The site on this target, a flavodoxin-like domain-containing protein from Rhodococcus, combines a largely nonpolar helix face with loops bearing exposed backbone groups and charged side chains. A binder has to cover the first while accommodating the second. The starting design was a 64-residue minibinder with three helices.

Target sequence: MKTLVTAASRHGSTSEIADFLAKSLRESGMDADRRHPDDVLELTEYDTIVLGSAIYMGHWMKDAEEFTKRFSDALRLRQVWLFSSGPIGSGESTTGVPSDIATLMEKTGAVEHKSFAGKLDREGLGFGERVAVRVVHAPEGDFRDWASVRSWAESILGTARTTRHFESEETS

Starting binder sequence: QDYPFTAREMRAIRIILIEIREKYKLGTESIESLRRELKRRLRENGIEVSDEIADEMLNVIFNL

Here is the predicted structure of the unmutated complex.
């Protein structure tokens, strides 16, 4: 039983959530790989996929969306868990969900999509982002809830063990 | 202060972005429509930005 944790990030915050998820799964005894979506060549060795992305312009990052298109059939044969990270402030509601979430869930056959609060640090922002942050007084800080991320990892592990048990008796 | 915009221009940008954020939260307009509105209203205030810079501005307010 092997898990892939893959995520696309704009400024690094989502990548750090993916790192934390992979670490949490490993500490619980799961064999987990952490890779960028562009570095994944095939899914054949993985039973569980954890796929995440930052939200840019209401959508997942292009690399993550291309991953879902490239591996659509293979993803539907596996247990898939999706997450987004993007809300700067409280991490509330619809701004933490990509506008095409229904399509993403259908394409991947995902068990669940989870939204996590993000981090805003002016270092590394593009010019337009820096102007916008300044003029609207966007709150800076690290709003990530690591306990929630760890709890979600535990849900993934519990589900993976249950599904694995029933399917491991099949011949291929 | 380090930006190439005057204080008047920065205030115009603020007003436009706040109003577009409210429309985005209502969910009644497409992202494409909001991008077009942003660029049009900036242009009406003498401010020309590339599509990339416009999207960077929008991304901040869409994630608030």

All structures and effects on binding were computed by modelling the interface, and none was measured. Each variant was compared with the parent sequence, the best design up to that point.

## Variant 1

I13M+E52R+F62M altered binder Ile13, which rested on target Val131, Phe62, which lay against target Met57, and Glu52, which had no steady contact. Predicted binding was essentially unchanged, and the parent sequence was kept. Both new methionines preserved the old contacts, binder Met13 also reached target Val135, and Arg52 stayed free. One nonpolar side chain apparently substituted for another.

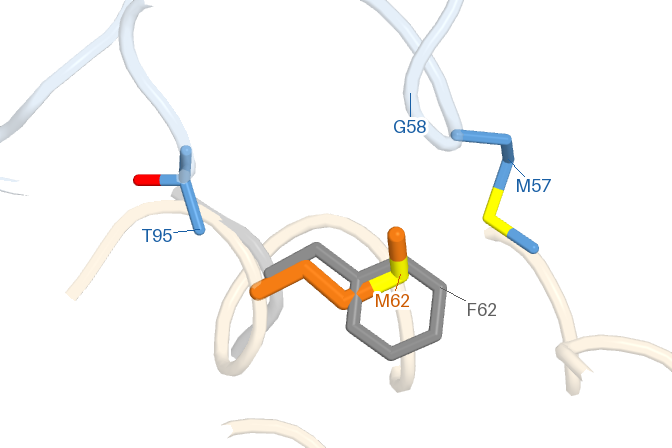
F62M beside target Met57, Gly58 and Thr95, with the old side chain gray, the new one orange and target residues blue. Here and below, any dashes link polar atoms that lie close in one sampled model; the text follows the consensus of the predictions, so the two can differ.

## Variant 2

E52R+E56G removed the side chain of binder Glu56, which touched target Gly126, Gly128 and Glu129 and hydrogen-bonded to the backbone of Phe127 and Gly128. The modelled interaction got weaker. Binder Gly56 only grazed the target, and Arg52 remained unengaged. Since E52R had been tolerated in variant 1, the likelier causes were the lost hydrogen bonds and glycine's poor helix propensity.

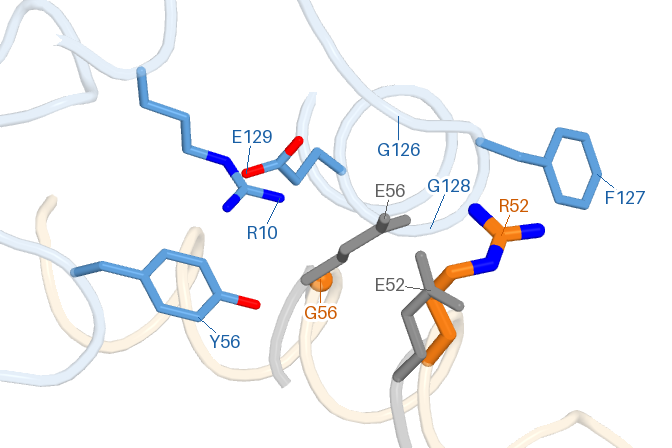
E56G and E52R near target Arg10, Tyr56 and Gly126 to Glu129.

## Variant 3

Y24S+V60H replaced binder Tyr24, which brushed target Gly58 and Thr95, and Val60, which sat against Glu129, Ala132 and Val133 of the target helix. The modelled interface deteriorated sharply, and the binder could not be placed reliably. Histidine was plausibly too large and polar for the valine's space, although Y24S may have contributed.

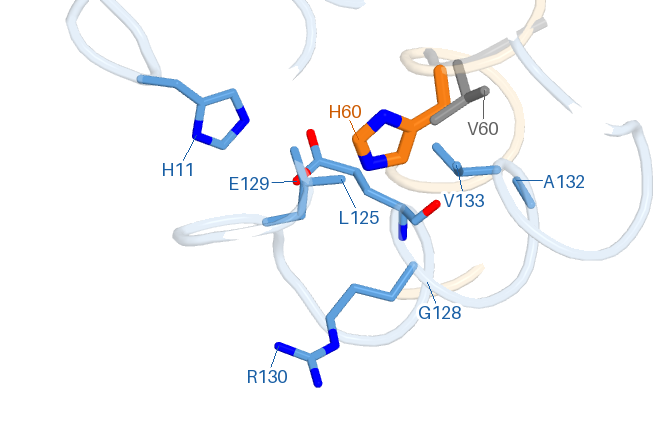
V60H laid onto the earlier design's pose, near target Glu129, Ala132 and Val133.

## Variant 4

R14E+I53S+V60N changed binder Val60 along with Ile53, which contacted target Phe127, and Arg14, which lay on target Val135 and hydrogen-bonded to its backbone. Predicted binding was far weaker, with no dependable binding geometry. Two nonpolar side chains had become polar and a hydrogen-bond donor was gone, so no single edit could be blamed.

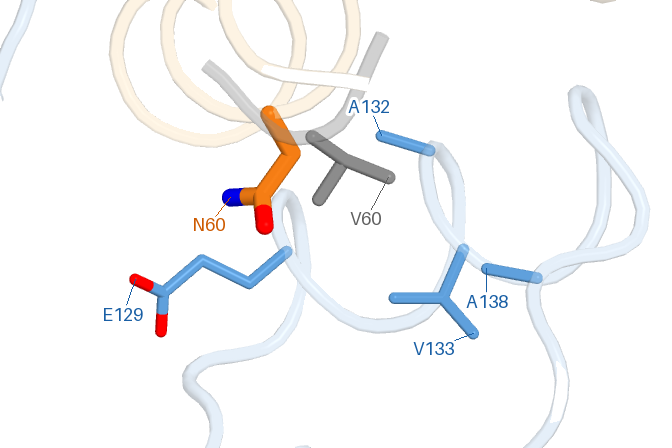
V60N with target Glu129, Ala132, Val133 and Ala138.

## Variant 5

M10Y+R14W edited the binder's first helix, where Met10 leaned on target Arg134 and Val135 and Arg14 bonded to the Val135 backbone. The modelled interaction got much weaker, and the arrangement of the complex became uncertain. Two bulky rings a turn apart may have crowded the target helix.

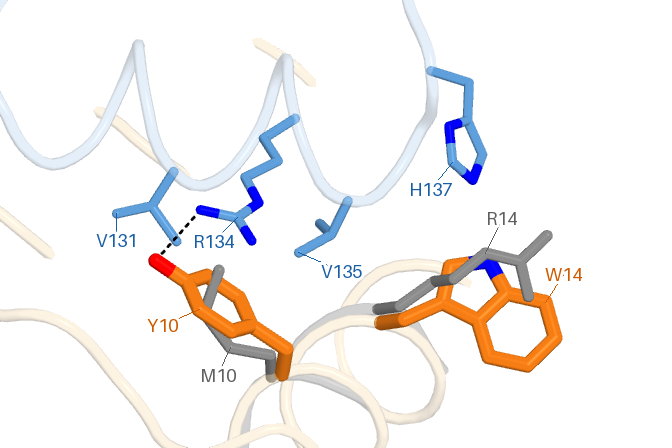
M10Y and R14W beside target Val131, Arg134, Val135 and His137.

## Variant 6

L26A+E52R+E56D shortened binder Glu56, the partner of the target backbone at Phe127 and Gly128, and replaced Leu26 and Glu52, neither in steady contact. The modelled interface improved, and this variant became the parent sequence. Binder Asp56 gave up those backbone bonds for a salt bridge with target Arg10 and a hydrogen bond to target Tyr56. Binder Ala26 stayed off the interface, and Arg52 only skimmed target Tyr56. The new polar pairings probably outweighed the like charge of nearby target Glu129, though E56D was not tested alone.

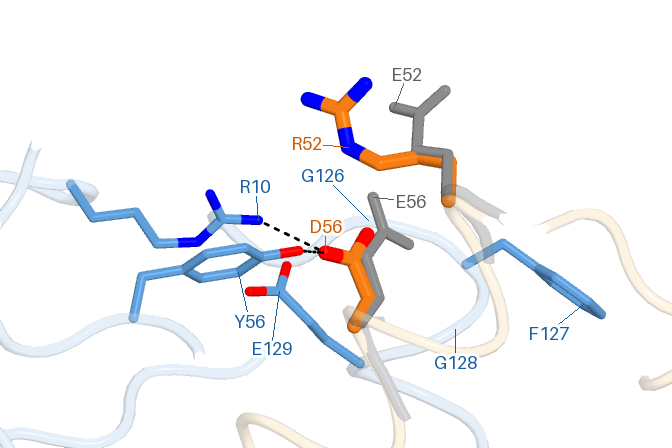
E56D and E52R near target Arg10, Tyr56 and Gly126 to Glu129.

## Variant 7

L58Q+L64E replaced binder Leu58, which touched target Met57, and the C-terminal Leu64, which lay between target Ile88 and Ala138. Predicted binding became much weaker. Binder Gln58 still met target Met57, but Glu64 left target Ile88 and hardly reached Val136 and Ala138. Binder Leu17 also lost target Val136. Polar groups probably suited these nonpolar surroundings poorly.

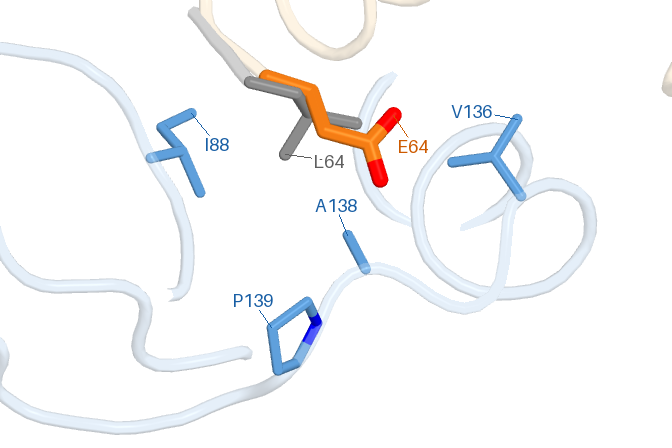
L64E among target Ile88, Val136, Ala138 and Pro139.

## Variant 8

L17D+I31M altered binder Leu17, seated on target Ala132 and Val136, and Ile31, which contacted target Met57 from the second helix. A large deterioration of the modelled interface followed, leaving no trustworthy placement. Burying a carboxylate against alanine and valine is costly, which made L17D the likelier cause.

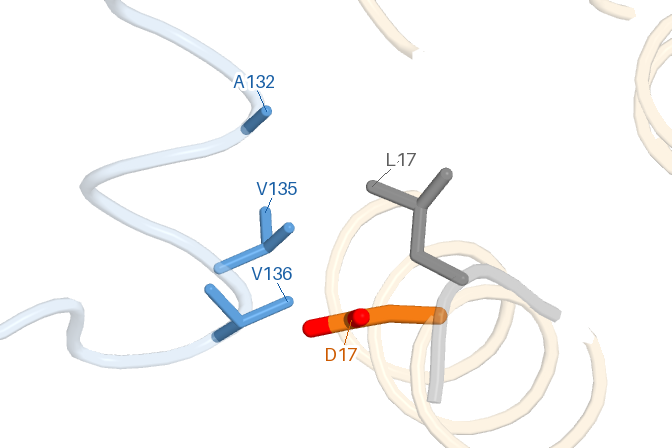
L17D laid onto the earlier design's pose, with target Ala132, Val135 and Val136.

## Variant 9

R14E+D56G+L64Y changed binder Arg14, which in this parent sequence hydrogen-bonded to target His137 as well as the Val135 backbone, Asp56, paired with target Arg10 and Tyr56, and Leu64, beside target Ile88 and Ala138. The modelled interaction got far weaker. Binder Glu14 and Gly56 retained none of those polar bonds. Binder Tyr64 contacted target Pro87, Leu120, Ala138 and Pro139, but Asn63 lost its backbone bond to target Ile88, suggesting that the ring had displaced the binder's tail.

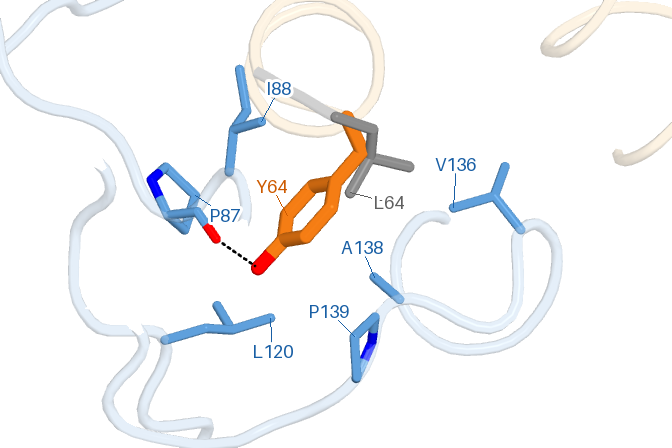
L64Y among target Pro87, Ile88, Leu120, Val136, Ala138 and Pro139.

## Variant 10

R14E+D56G replaced the same two bonding residues, binder Arg14 and Asp56, while leaving Leu64 in place. Predicted binding was weaker, though less so than in variant 9. Binder Glu14 merely rested on target Val135, and Gly56 made only glancing contacts. The missing polar bonds probably explained the decline, and the comparison indicated that L64Y had added its own penalty.

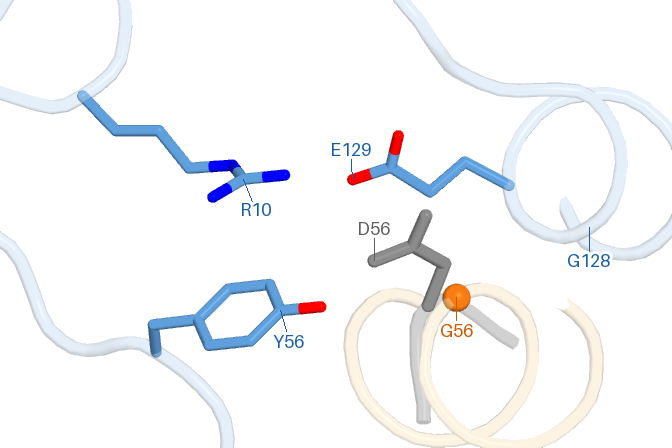
D56G with target Arg10, Tyr56, Gly128 and Glu129.

## Variant 11

I18F+D55I edited binder Ile18, which just reached target Val136, and Asp55, which lay against target Met57. The modelled interface deteriorated. Binder Phe18 settled on target Val136, and Ile55 added target Tyr56. However, binder Asp56 lost its hydrogen bond to that tyrosine, Ile13 left target Val131, and Leu64 moved from target Ile88 to Val136. The added nonpolar bulk seemed to disturb neighbouring contacts.

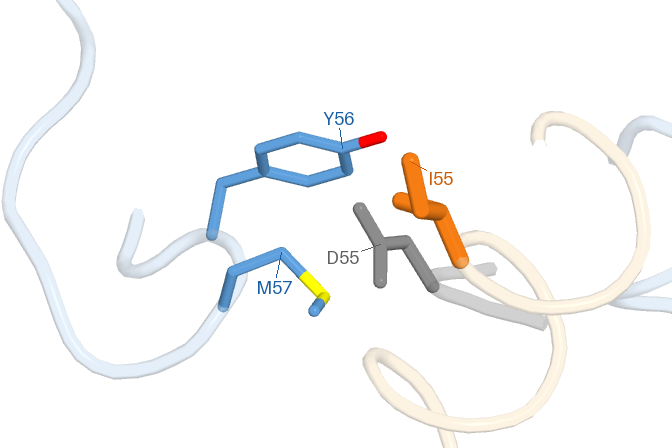
D55I beside target Tyr56 and Met57.

## Variant 12

Q1E+L64S changed both ends of the binder: Gln1 lightly touched target Arg130, and Leu64 spanned target Ile88 and Ala138. The result was weaker predicted binding. Binder Glu1 found no steady partner, and Ser64 kept target Ile88 but lost Ala138. Serine was probably too small to cover this patch, although the edits were not separated.

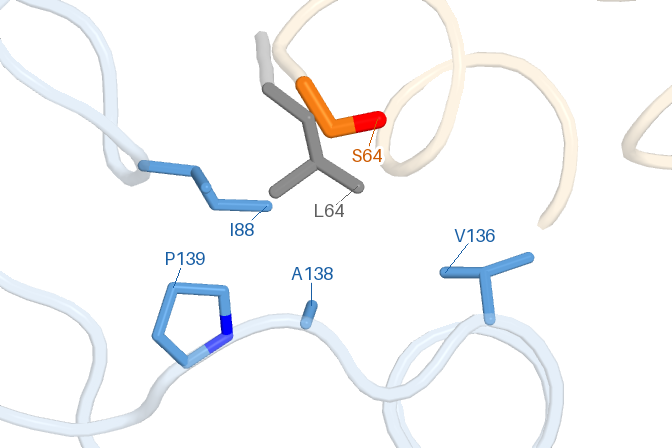
L64S with target Ile88, Val136, Ala138 and Pro139.

## Variant 13

L17F+V60L enlarged two binder residues flanking target Ala132: Leu17, which also touched target Val136, and Val60, which also touched target Glu129 and Val133. The modelled interaction got much weaker. Both replacements kept those partners, and binder Phe17 added target Val135. Farther away, binder Pro4 and Phe5 lost target Phe127, and Tyr3 shifted onto it from target Arg134. Overfilling the centre may have unseated the binder's N-terminal loop.

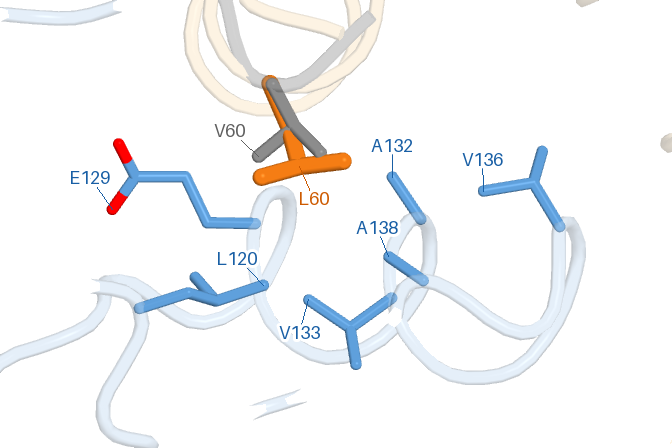
V60L with target Leu120, Glu129, Ala132, Val133, Val136 and Ala138.

## Variant 14

I31N+N63S replaced binder Ile31, resting on target Met57, and Asn63, which touched target Gly86 and shared a backbone hydrogen bond with target Ile88. Predicted binding was stronger, and both edits passed into a new parent sequence. Binder Asn31 stayed against target Met57 and hydrogen-bonded to its backbone. Binder Ser63 nestled against target Pro87 and Ile88, its backbone now bonding to Thr95. Binder Leu64 gained target Val136, and Asp56 gained a backbone bond to target Tyr56. Small polar residues appeared to complement these loops, but the edits' separate shares were unknown.

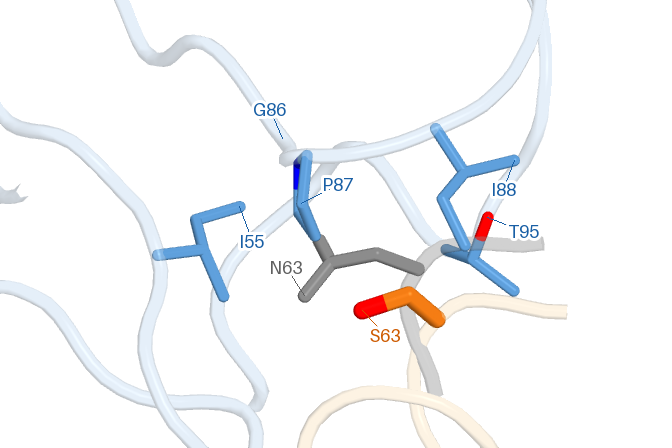
N63S among target Ile55, Gly86, Pro87, Ile88 and Thr95.

## Variant 15

M10F+D56G+L64Y altered binder Met10, on target Arg134 and Val135, Asp56, bonded to target Arg10 and Tyr56, and Leu64, on target Ile88, Val136 and Ala138. The modelled interface deteriorated greatly. Binder Phe10 and Tyr64 kept the old partners, and Tyr64 added target Pro139. Binder Gly56 lost the aspartate's bonds, however, and Leu17 slipped off target Val136. Crowding by the rings may have compounded the loss of the salt bridge.

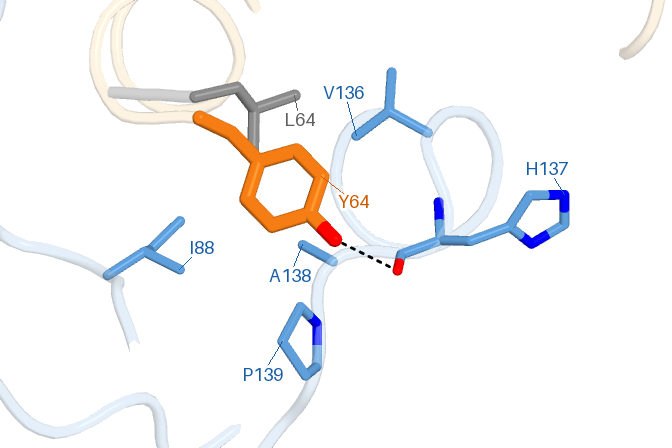
L64Y with target Ile88 and Val136 to Pro139.

## Variant 16

I13M+D56G+L64Y combined the same edits at binder Asp56 and Leu64 with one at Ile13, which now touched target Val131 and Val135. The modelled interaction got weaker, though less severely than in variant 15. Binder Met13 held both valines, whereas Gly56 again lacked the polar bonds and Tyr64 lost target Ile88. Those losses were the probable cause, and I13M seemed easier to accommodate than M10F.

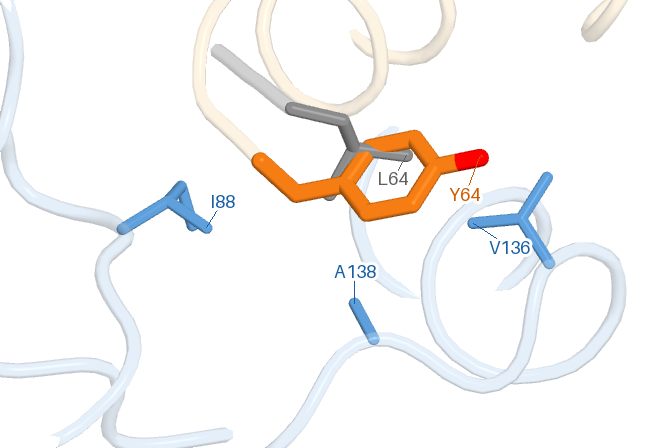
L64Y beside target Ile88, Val136 and Ala138.

## Variant 17

M10F+F62M exchanged binder Met10, against target Arg134 and Val135, and Phe62, against target Met57. Predicted binding was weaker. Both new residues retained their partners, so the direct contacts explained little. As in variant 15, binder Leu17 lost target Val136, hinting that a ring at position 10 shifted the first helix. F62M had been tolerated in variant 1.

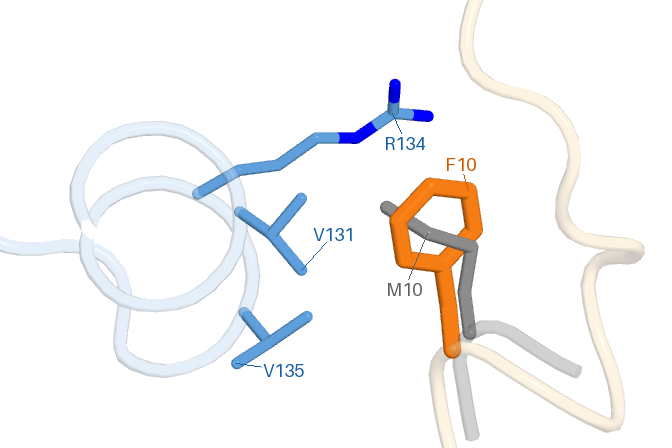
M10F beside target Val131, Arg134 and Val135.

## The final design

Variant 14 was the best design overall, carrying L26A+I31N+E52R+E56D+N63S relative to the start. Its predicted binding was far stronger than that of the starting design, and its interface was modelled with confidence.

Final binder sequence: QDYPFTAREMRAIRIILIEIREKYKAGTESNESLRRELKRRLRENGIEVSDRIADDMLNVIFSL

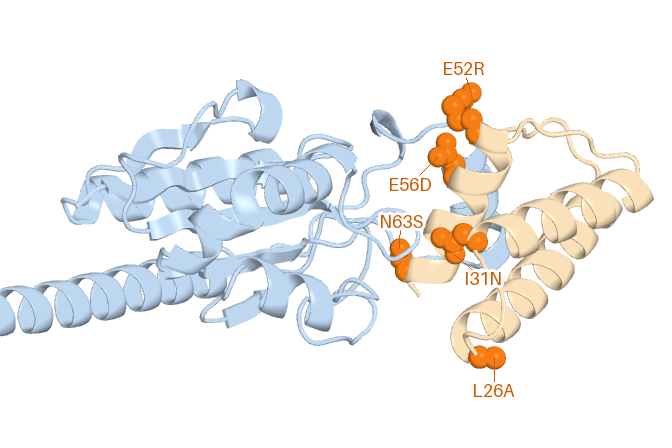
The final complex, with the target pale blue, the binder pale orange and side chains that differ from the start as orange spheres.

## What this target wants

The predictions favored closely fitting nonpolar side chains along the target helix from Phe127 to Val136. Binder Met10, Ile13, Leu17, Met57 and Val60 covered this face, with Tyr3, Pro4, Phe5 and Ile53 at its edge. Methionine appeared acceptable at binder positions 13 and 62. Every variant with a larger or polar residue at binder position 17 or 60, or an aromatic one at 10, had weaker predicted binding.

Around that core, the predictions favored specific polar partners: binder Arg14 for the target Val135 backbone, Asp56 for target Arg10 and Tyr56, Asn31 for the target Met57 backbone, and a small Ser63 against target Pro87 and Ile88. Leucine was preferred at binder position 64 over glutamate, serine or tyrosine. Glycine at binder position 56, glutamate at 14 and added bulk at the centre were disfavored. Because edits always came in groups, these preferences remained inferences.